Redesigning a nanobody against the thioesterase YigI

The surface this nanobody covers is largely helical, with greasy side chains lying among polar ones. It belongs to YigI, a medium/long-chain acyl-CoA thioesterase. Every structure here, and every gain, loss or tie, is computed rather than measured.

Target: MLNDQQQQWTGHITAENQSDINMILEQLCIAFNSSPFYTHNNLKMRVVDGQIEGYVEMAAHLIGNVKFQILHGGVSATILDSMGGVVAMSELYRRSTPETFEETTKKVGKLATLDLRVDYLAPGRGKYFIAKAQVVRLGRKSCLMRMDLHNDQGIHIATGTASYVY

Starting nanobody: QVQLVESGGGLVQAGGSLRLSCAASGFSISVWRMEWYRQAPGKEREGLAGISPDGHGTRYADSVKGRFTISRDNAKNTVYLQMNSLKPEDTAVYYCNVANDILGLSIRLYWGQGTQVTVSA

Computed backbone of the complex, before any changes:
Amino acid sequence: MLNDQQQQWTGHITAENQSDINMILEQLCIAFNSSPFYTHNNLKMRVVDGQIEGYVEMAAHLIGNVKFQILHGGVSATILDSMGGVVAMSELYRRSTPETFEETTKKVGKLATLDLRVDYLAPGRGKYFIAKAQVVRLGRKSCLMRMDLHNDQGIHIATGTASYVY
Amino acid sequence: QVQLVESGGGLVQAGGSLRLSCAASGFSISVWRMEWYRQAPGKEREGLAGISPDGHGTRYADSVKGRFTISRDNAKNTVYLQMNSLKPEDTAVYYCNVANDILGLSIRLYWGQGTQVTVSA
């Protein structure tokens, strides 16, 4: 008799199974985008070319320097932290197999920021901003991520590194 | 492109049987929980049955338990609903769906267009 614990899966989620990972990426984006905190910060996660990116439309409540229409530095940090987290979650799923999928879901549910460092490279001016993240190291219980924020003109606003535990 | 296509609906007499199919394309169903729903005119969509990725964990709404059986064939990328002892109140459009719980949310992004089941007295 076959059951969940005794059946060997013949397939798994990989880069070559891009349609399957795209479904997971969309679900992560929906989950993040349903949070009032991210809605309040105008942060929307979206899938672009098989990767999650953050999109932030400038709005008055995000401005720290009213005279120059500059993003508050804490908003930039919030954006980068969120991007590192969601991309780390997506990369954990990319390494999953059918046998490890439930374990990966539990890790994703526990994922938390350990530390965050942000370097502010230019004033946060623009109509909108794009956030991206990439894996520096993805370990069994923790990872190191790099995140970048650019404005609508391609200007590099901020860069960061963060560690996440899971 | 992700698609779910239901088929096998039709007109049937009360007490009869139908077998619905849900063919998936653009993704593999192998790691996903699959579900059947129905919606009668003027009513909210009702969950009927769910099946775990490996096919061994099933659950049913009380209204259909004992009469309906969900199954899957991962090699054919297809989910089935065997409906027996049909009643006029089973008349509805039947939908399949892909579901999973991520970050504490049950997200159901992809729905088929449905297949009509009509059960005459």

Numbering runs sequentially along each chain, without an antibody scheme. At the start, the binder's CDR3 loop lies along the target's helix from Met23 to Phe32, with CDR1 alongside. Each mutant is made from the running best and compared with it.

Q: Is the Leu103Pro, Leu109Phe mutant predicted to be a stronger binder?

A: No, a far weaker one, with no reliable pose. In CDR3, Leu103 nestles against the target's Ala31, Phe32, Met89 and Val108, while Leu109 rests on its Glu26 and Ile30. Proline shortens the reach and constrains the backbone, and phenylalanine adds bulk; either could be responsible.

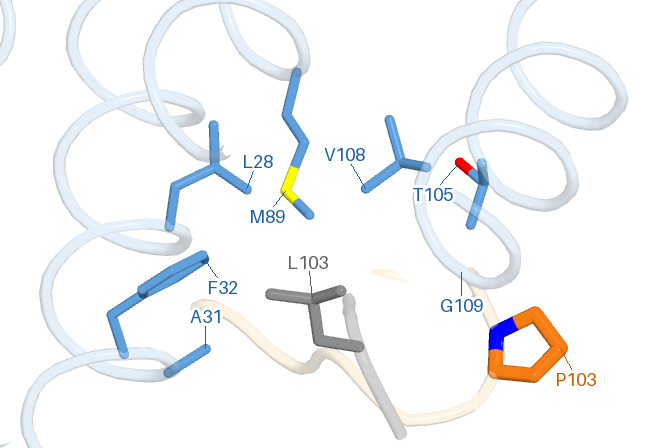
Leu103Pro, overlaid on the earlier pose near the target's Ala31, Phe32 and Met89, with the old side chain gray, the new orange and target residues blue. Here and below, any dashes link polar atoms that lie close in one sampled model; some don't hold up in repeat predictions, and the text doesn't count them.

Q: Do Asn100Asp and Tyr110Arg strengthen, weaken or preserve binding?

A: They weaken it greatly, by this estimate, and the placement becomes uncertain. In the running best, CDR3's Asn100 grazes the target's Gln27 and Phe101, and Tyr110 covers its Met23 and hydrogen-bonds to its Glu26. Both edits introduce charge, perhaps where it is poorly accommodated.

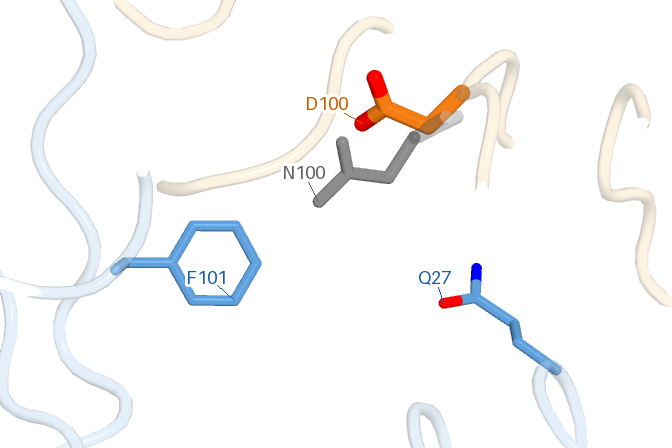
Asn100Asp beside the target's Gln27 and Phe101.

Q: Should we expect Gly26Ile, Val98Ser, Leu103Asp and Leu105Asn to leave binding intact?

A: Expect a change, much for the worse, with no dependable pose. CDR1's Gly26 makes a backbone hydrogen bond to the target's Ser19. The other edits turn hydrophobic CDR3 residues polar, including those touching the target's Met23 and Ala31. Burying aspartate in Leu103's oily site would plausibly be costly.

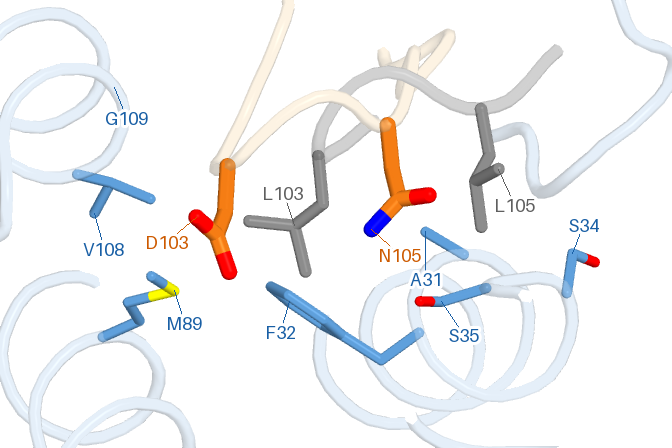
Leu103Asp and Leu105Asn near the target's Ala31, Phe32 and Met89.

Q: Suppose we introduce Phe27Ile, Val98Phe, Ile102Val and Leu109Arg. What happens?

A: Predicted binding weakens sharply, and the model cannot place the binder confidently. The binder's Phe27 and Val98 both lean on the target's Met23, and Ile102 on its Gln27 and Leu28. Resizing these while charging position 109 may disturb the packing in several places.

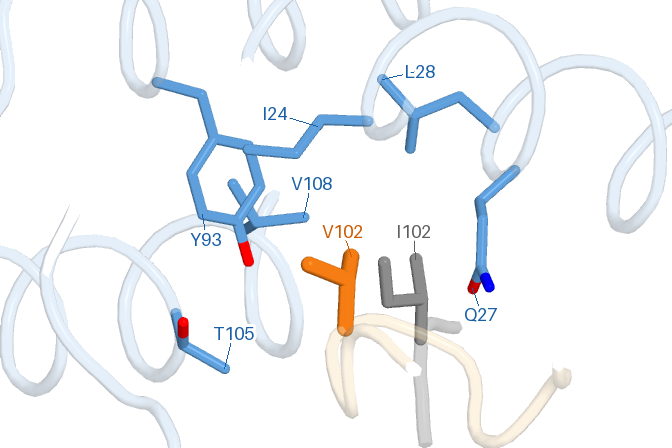
Ile102Val near the target's Ile24, Gln27 and Leu28.

Q: What is the likely effect of Ile107Leu with Arg108Pro?

A: A predicted loss, without a trustworthy pose. CDR3's Ile107 sits on the target's Gln27, Ile30 and Ala31. The binder's Arg108 has no lasting contact, but proline removes a backbone NH and could distort the loop.

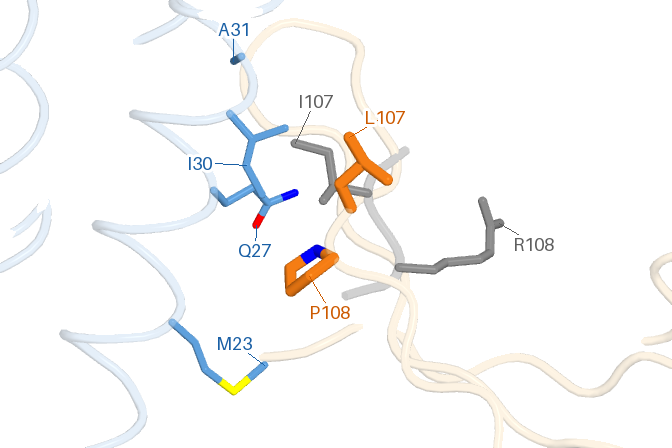
Ile107Leu and Arg108Pro near the target's Gln27, Ile30 and Ala31.

Q: Is it true that Ser52Thr, Asp54Asn, Leu103Val and Leu105Pro leave binding unaffected?

A: No, computed binding drops steeply, and the pose is unresolved. Positions 52 and 54, in CDR2, have no regular contact to lose. Suspicion therefore falls on CDR3, where both leucines touch the target's Ala31 and their replacements are shorter.

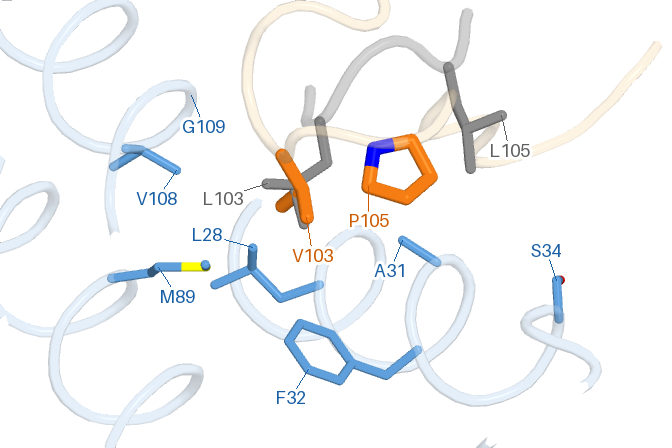
Leu103Val and Leu105Pro near the target's Ala31, Phe32 and Ser34.

Q: Is the Val31Leu, Leu103Val mutant a stronger binder?

A: No, it is predicted to be weaker, again with no firm pose. CDR1's Val31 touches the target's Pro98, and leucine might crowd it. Every replacement of Leu103 so far accompanies a loss, suggesting that its length and greasiness matter, though none is tested alone.

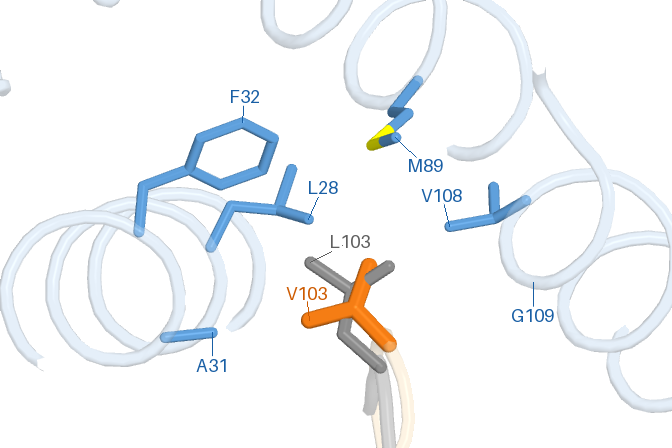
Leu103Val facing the target's Phe32, Met89 and Val108.

Q: What is our best estimate for Gly26Leu with Ile102Asn?

A: Binding weakens greatly, by this estimate, and no convincing pose emerges. Leucine may restrict the glycine backbone that bonds to the target's Ser19, while asparagine offers a polar amide where Ile102 meets the target's Leu28.

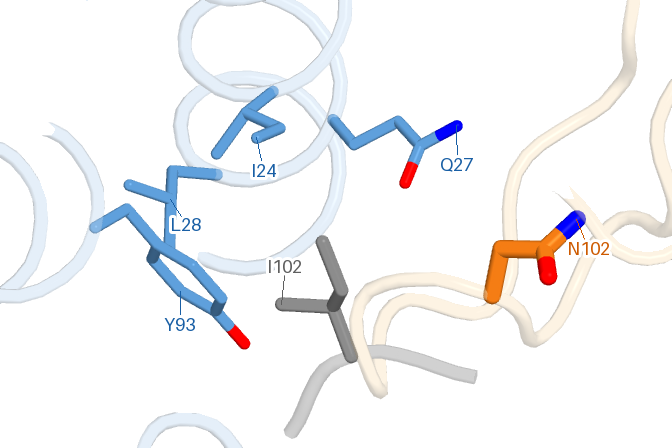
Ile102Asn, overlaid on the earlier pose, near the target's Gln27 and Leu28.

Q: Should we expect Ser28Thr and Asp54Ser to change binding?

A: Expect it to stay about the same. The pose shifts, and CDR1's Thr28 keeps the backbone hydrogen bond to the target's Asp20 while also bonding through its side chain. Position 54 still has no steady partner. Exposed hydrogen bonds compete with water, which may explain the tie. The starting design remains the running best.

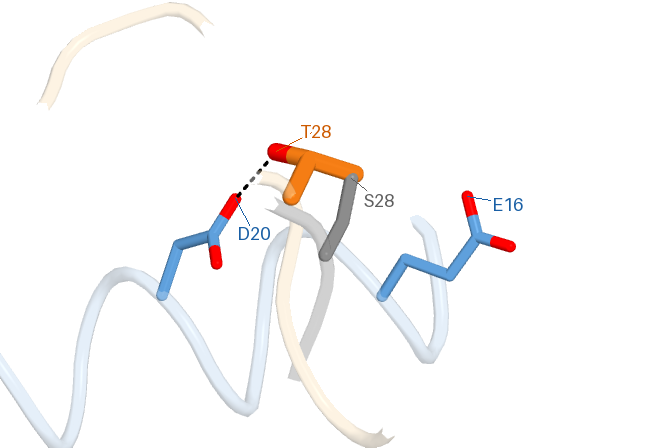
Ser28Thr near the target's Glu16 and Asp20.

Q: Suppose Asp54Ser is paired with Ile107Phe. What happens?

A: Predicted binding improves, and both edits carry forward. Phe107 keeps the target's Gln27 and Ile30 but leaves Ala31, and Ser54 brushes its Glu102. As the pose shifts, the binder's Val2 gains the target's Ile13, Pro53 gains Glu102, and Leu109 gains Trp9. The binder's Val2 and Phe27 leave the target's Met23, and Trp32 leaves Gln27. The previous tie hints that the aromatic ring matters more than Ser54, without isolating it.

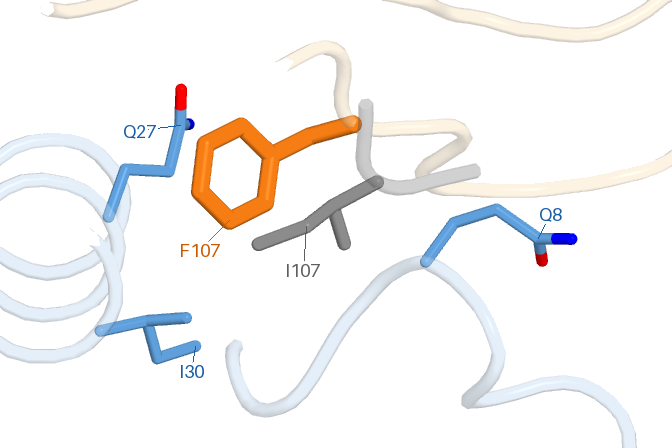
Ile107Phe near the target's Gln8, Gln27 and Ile30, with the old binder overlaid on the new pose.

Q: What is the likely effect of Val98Asn with Arg108Ala?

A: A large predicted loss, with the placement in doubt. The binder's Val98 now has no steady target contact, and its Arg108 only skims the target's N-terminal loop around Gln8. Contacts explain little here; the edits may alter CDR3's own shape.

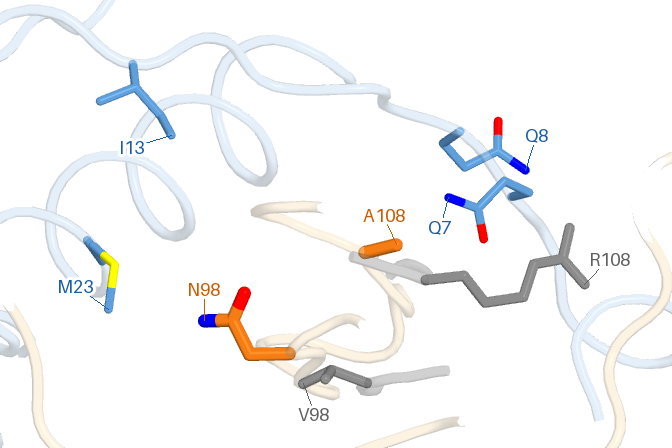
Val98Asn and Arg108Ala near the target's Gln7, Gln8, Ile13 and Met23.

Q: Is it true that Pro53Ala and Ile102Leu leave binding unaffected?

A: No, computed binding rises, and this becomes the running best. Ala53 gives up proline's contact with the target's Glu102, while Leu102 meets the same target residues as isoleucine: Gln27, Leu28 and Tyr93. The pose shifts, returning the binder's Phe27 to the target's Met23 and moving Leu109 from Trp9 to Gln27, while Tyr110 loses a hydrogen bond to the target's Ile13 backbone. Leucine may fit better, but the contacts do not settle which edit helps.

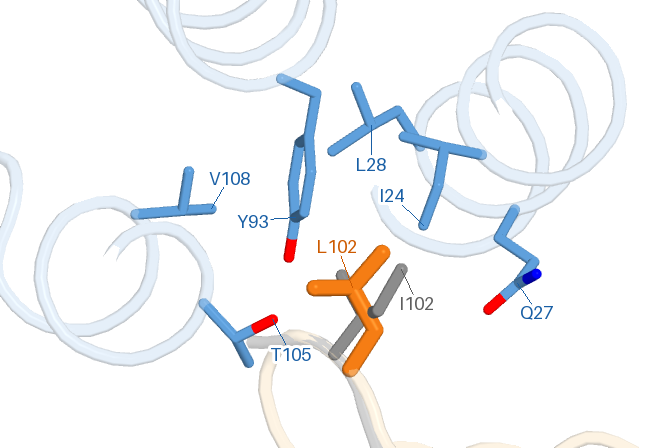
Ile102Leu among the target's Gln27, Leu28 and Tyr93.

Q: Is the Ser30Ile, Phe107Glu mutant a stronger binder?

A: No, it is modelled as weaker. Glu107 loses the ring's hold on the target's Gln27 and Ile30, probably because a carboxylate prefers water. CDR1's position 30 trades a glancing contact with the target's Pro98 for one with Trp9. In the shifted pose, the binder's Val2 and Ser28 regain their starting contacts, but Trp32 comes off the target's Asp20 and Leu109 off its Gln27.

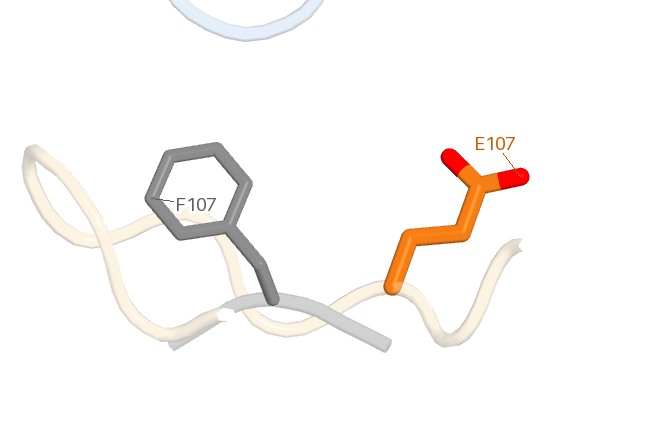
Phe107Glu, with the old binder overlaid on the new pose and no target residue near enough to draw.

Q: Do Ser28Ala, Leu48Phe, Leu105Ile and Tyr110Phe strengthen, weaken or preserve binding?

A: They strengthen it greatly, by this estimate, and all carry forward. Ile105 keeps the target's Ala31 and adds its Gln7 and Trp9. The binder's Ser106 now pairs backbone to backbone with those same loop residues, and Arg108 hydrogen-bonds to the target's Gln8. Phe110 retains the target's Ile13 and Met23 without the hydroxyl, while Ala28 and framework Phe48 only graze its Asp20 and Leu2, respectively. The binder's Phe27 and Asn100 lose packing on the target's Met23 and Gln27. Beta-branched isoleucine favors extended backbones and may encourage the pairing, though no edit can claim the gain alone.

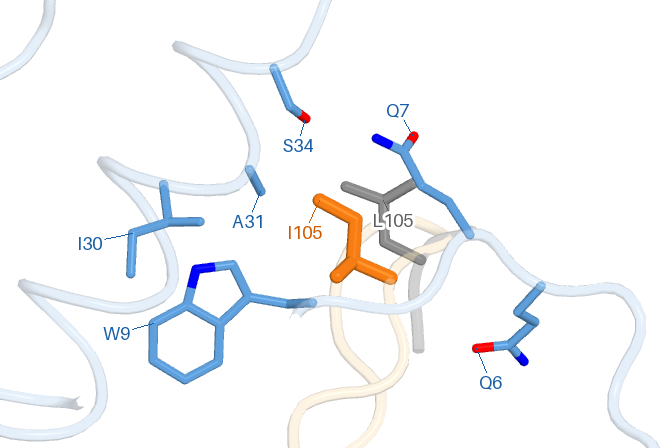
Leu105Ile near the target's Gln7, Trp9 and Ala31.

Q: Should we expect Gly104Leu and Ile105Tyr to leave binding intact?

A: Expect a change, much for the worse, with no credible pose. The binder's Gly104 bonds backbone to backbone with the target's Gln7, and Ile105 fits between that loop and the helix. Larger side chains could pry this arrangement apart.

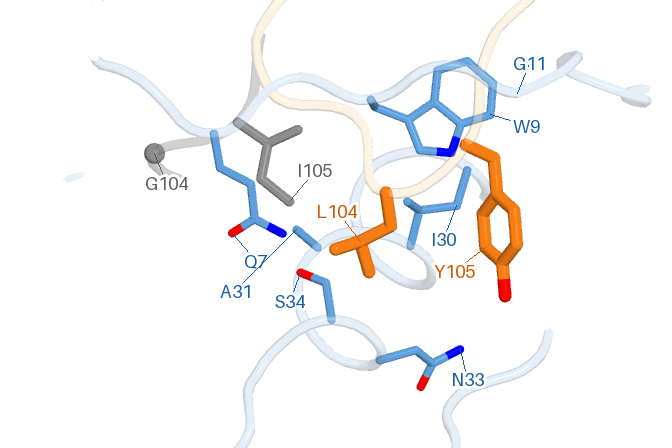
Gly104Leu and Ile105Tyr, overlaid on the earlier pose, near the target's Gln7, Trp9 and Ala31.

Q: Suppose we introduce Arg108Lys and Leu109Ala. What happens?

A: Predicted binding falls sharply, and the pose becomes unreliable. Lysine keeps the charge but may not reproduce arginine's bond to the target's Gln8. Alanine is probably too short to replace Leu109 against the target's Ile13 and Gln27.

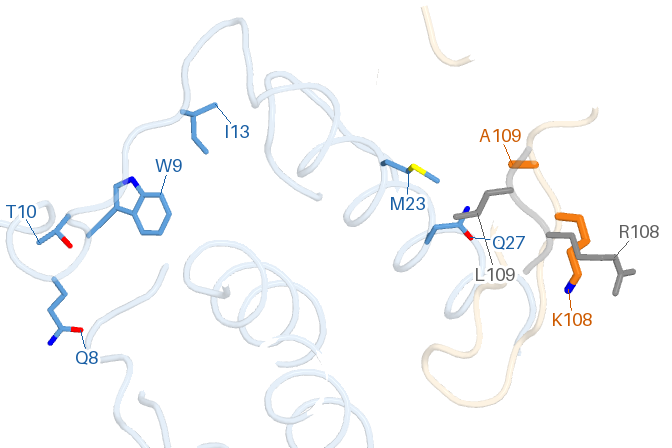
Arg108Lys and Leu109Ala near the target's Gln8, Ile13 and Gln27.

The overall best carries Ser28Ala, Leu48Phe, Pro53Ala, Asp54Ser, Ile102Leu, Leu105Ile, Ile107Phe and Tyr110Phe. It is predicted to bind far better than the start, with a confidently modelled interface.

Final nanobody: QVQLVESGGGLVQAGGSLRLSCAASGFAISVWRMEWYRQAPGKEREGFAGISASGHGTRYADSVKGRFTISRDNAKNTVYLQMNSLKPEDTAVYYCNVANDLLGISFRLFWGQGTQVTVSA

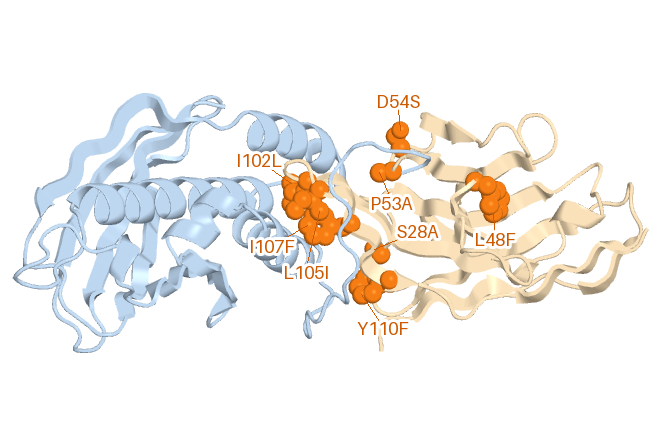
The final complex, target pale blue and binder pale orange, with side chains that differ from the start as orange spheres.

What does this target want? The predictions favor a hydrophobic CDR3 that engages both the helix and the N-terminal loop. They favor leucine at binder position 102 against the target's Leu28 and Tyr93, and at 103 against its Phe32 and Met89. Isoleucine at 105 and phenylalanine at 107 bridge the helix and the target's Trp9, while leucine at 109 and phenylalanine at 110 cover its Ile13. In CDR1, Val31 and Trp32 rest on the target's Asp20 and Phe101.

The favored polar contacts are backbone pairing from the binder's Gly104 and Ser106 to the target's loop, and hydrogen bonds from its Trp32, Asn100 and Arg108 to the target's Asp20, Gln27 and Gln8, respectively. With the caution that edits always come in groups, the predictions argue against prolines in this stretch of CDR3, charged or polar replacements for its hydrophobic residues, shorter side chains at 102, 103 and 109, and added bulk at 104 and 105.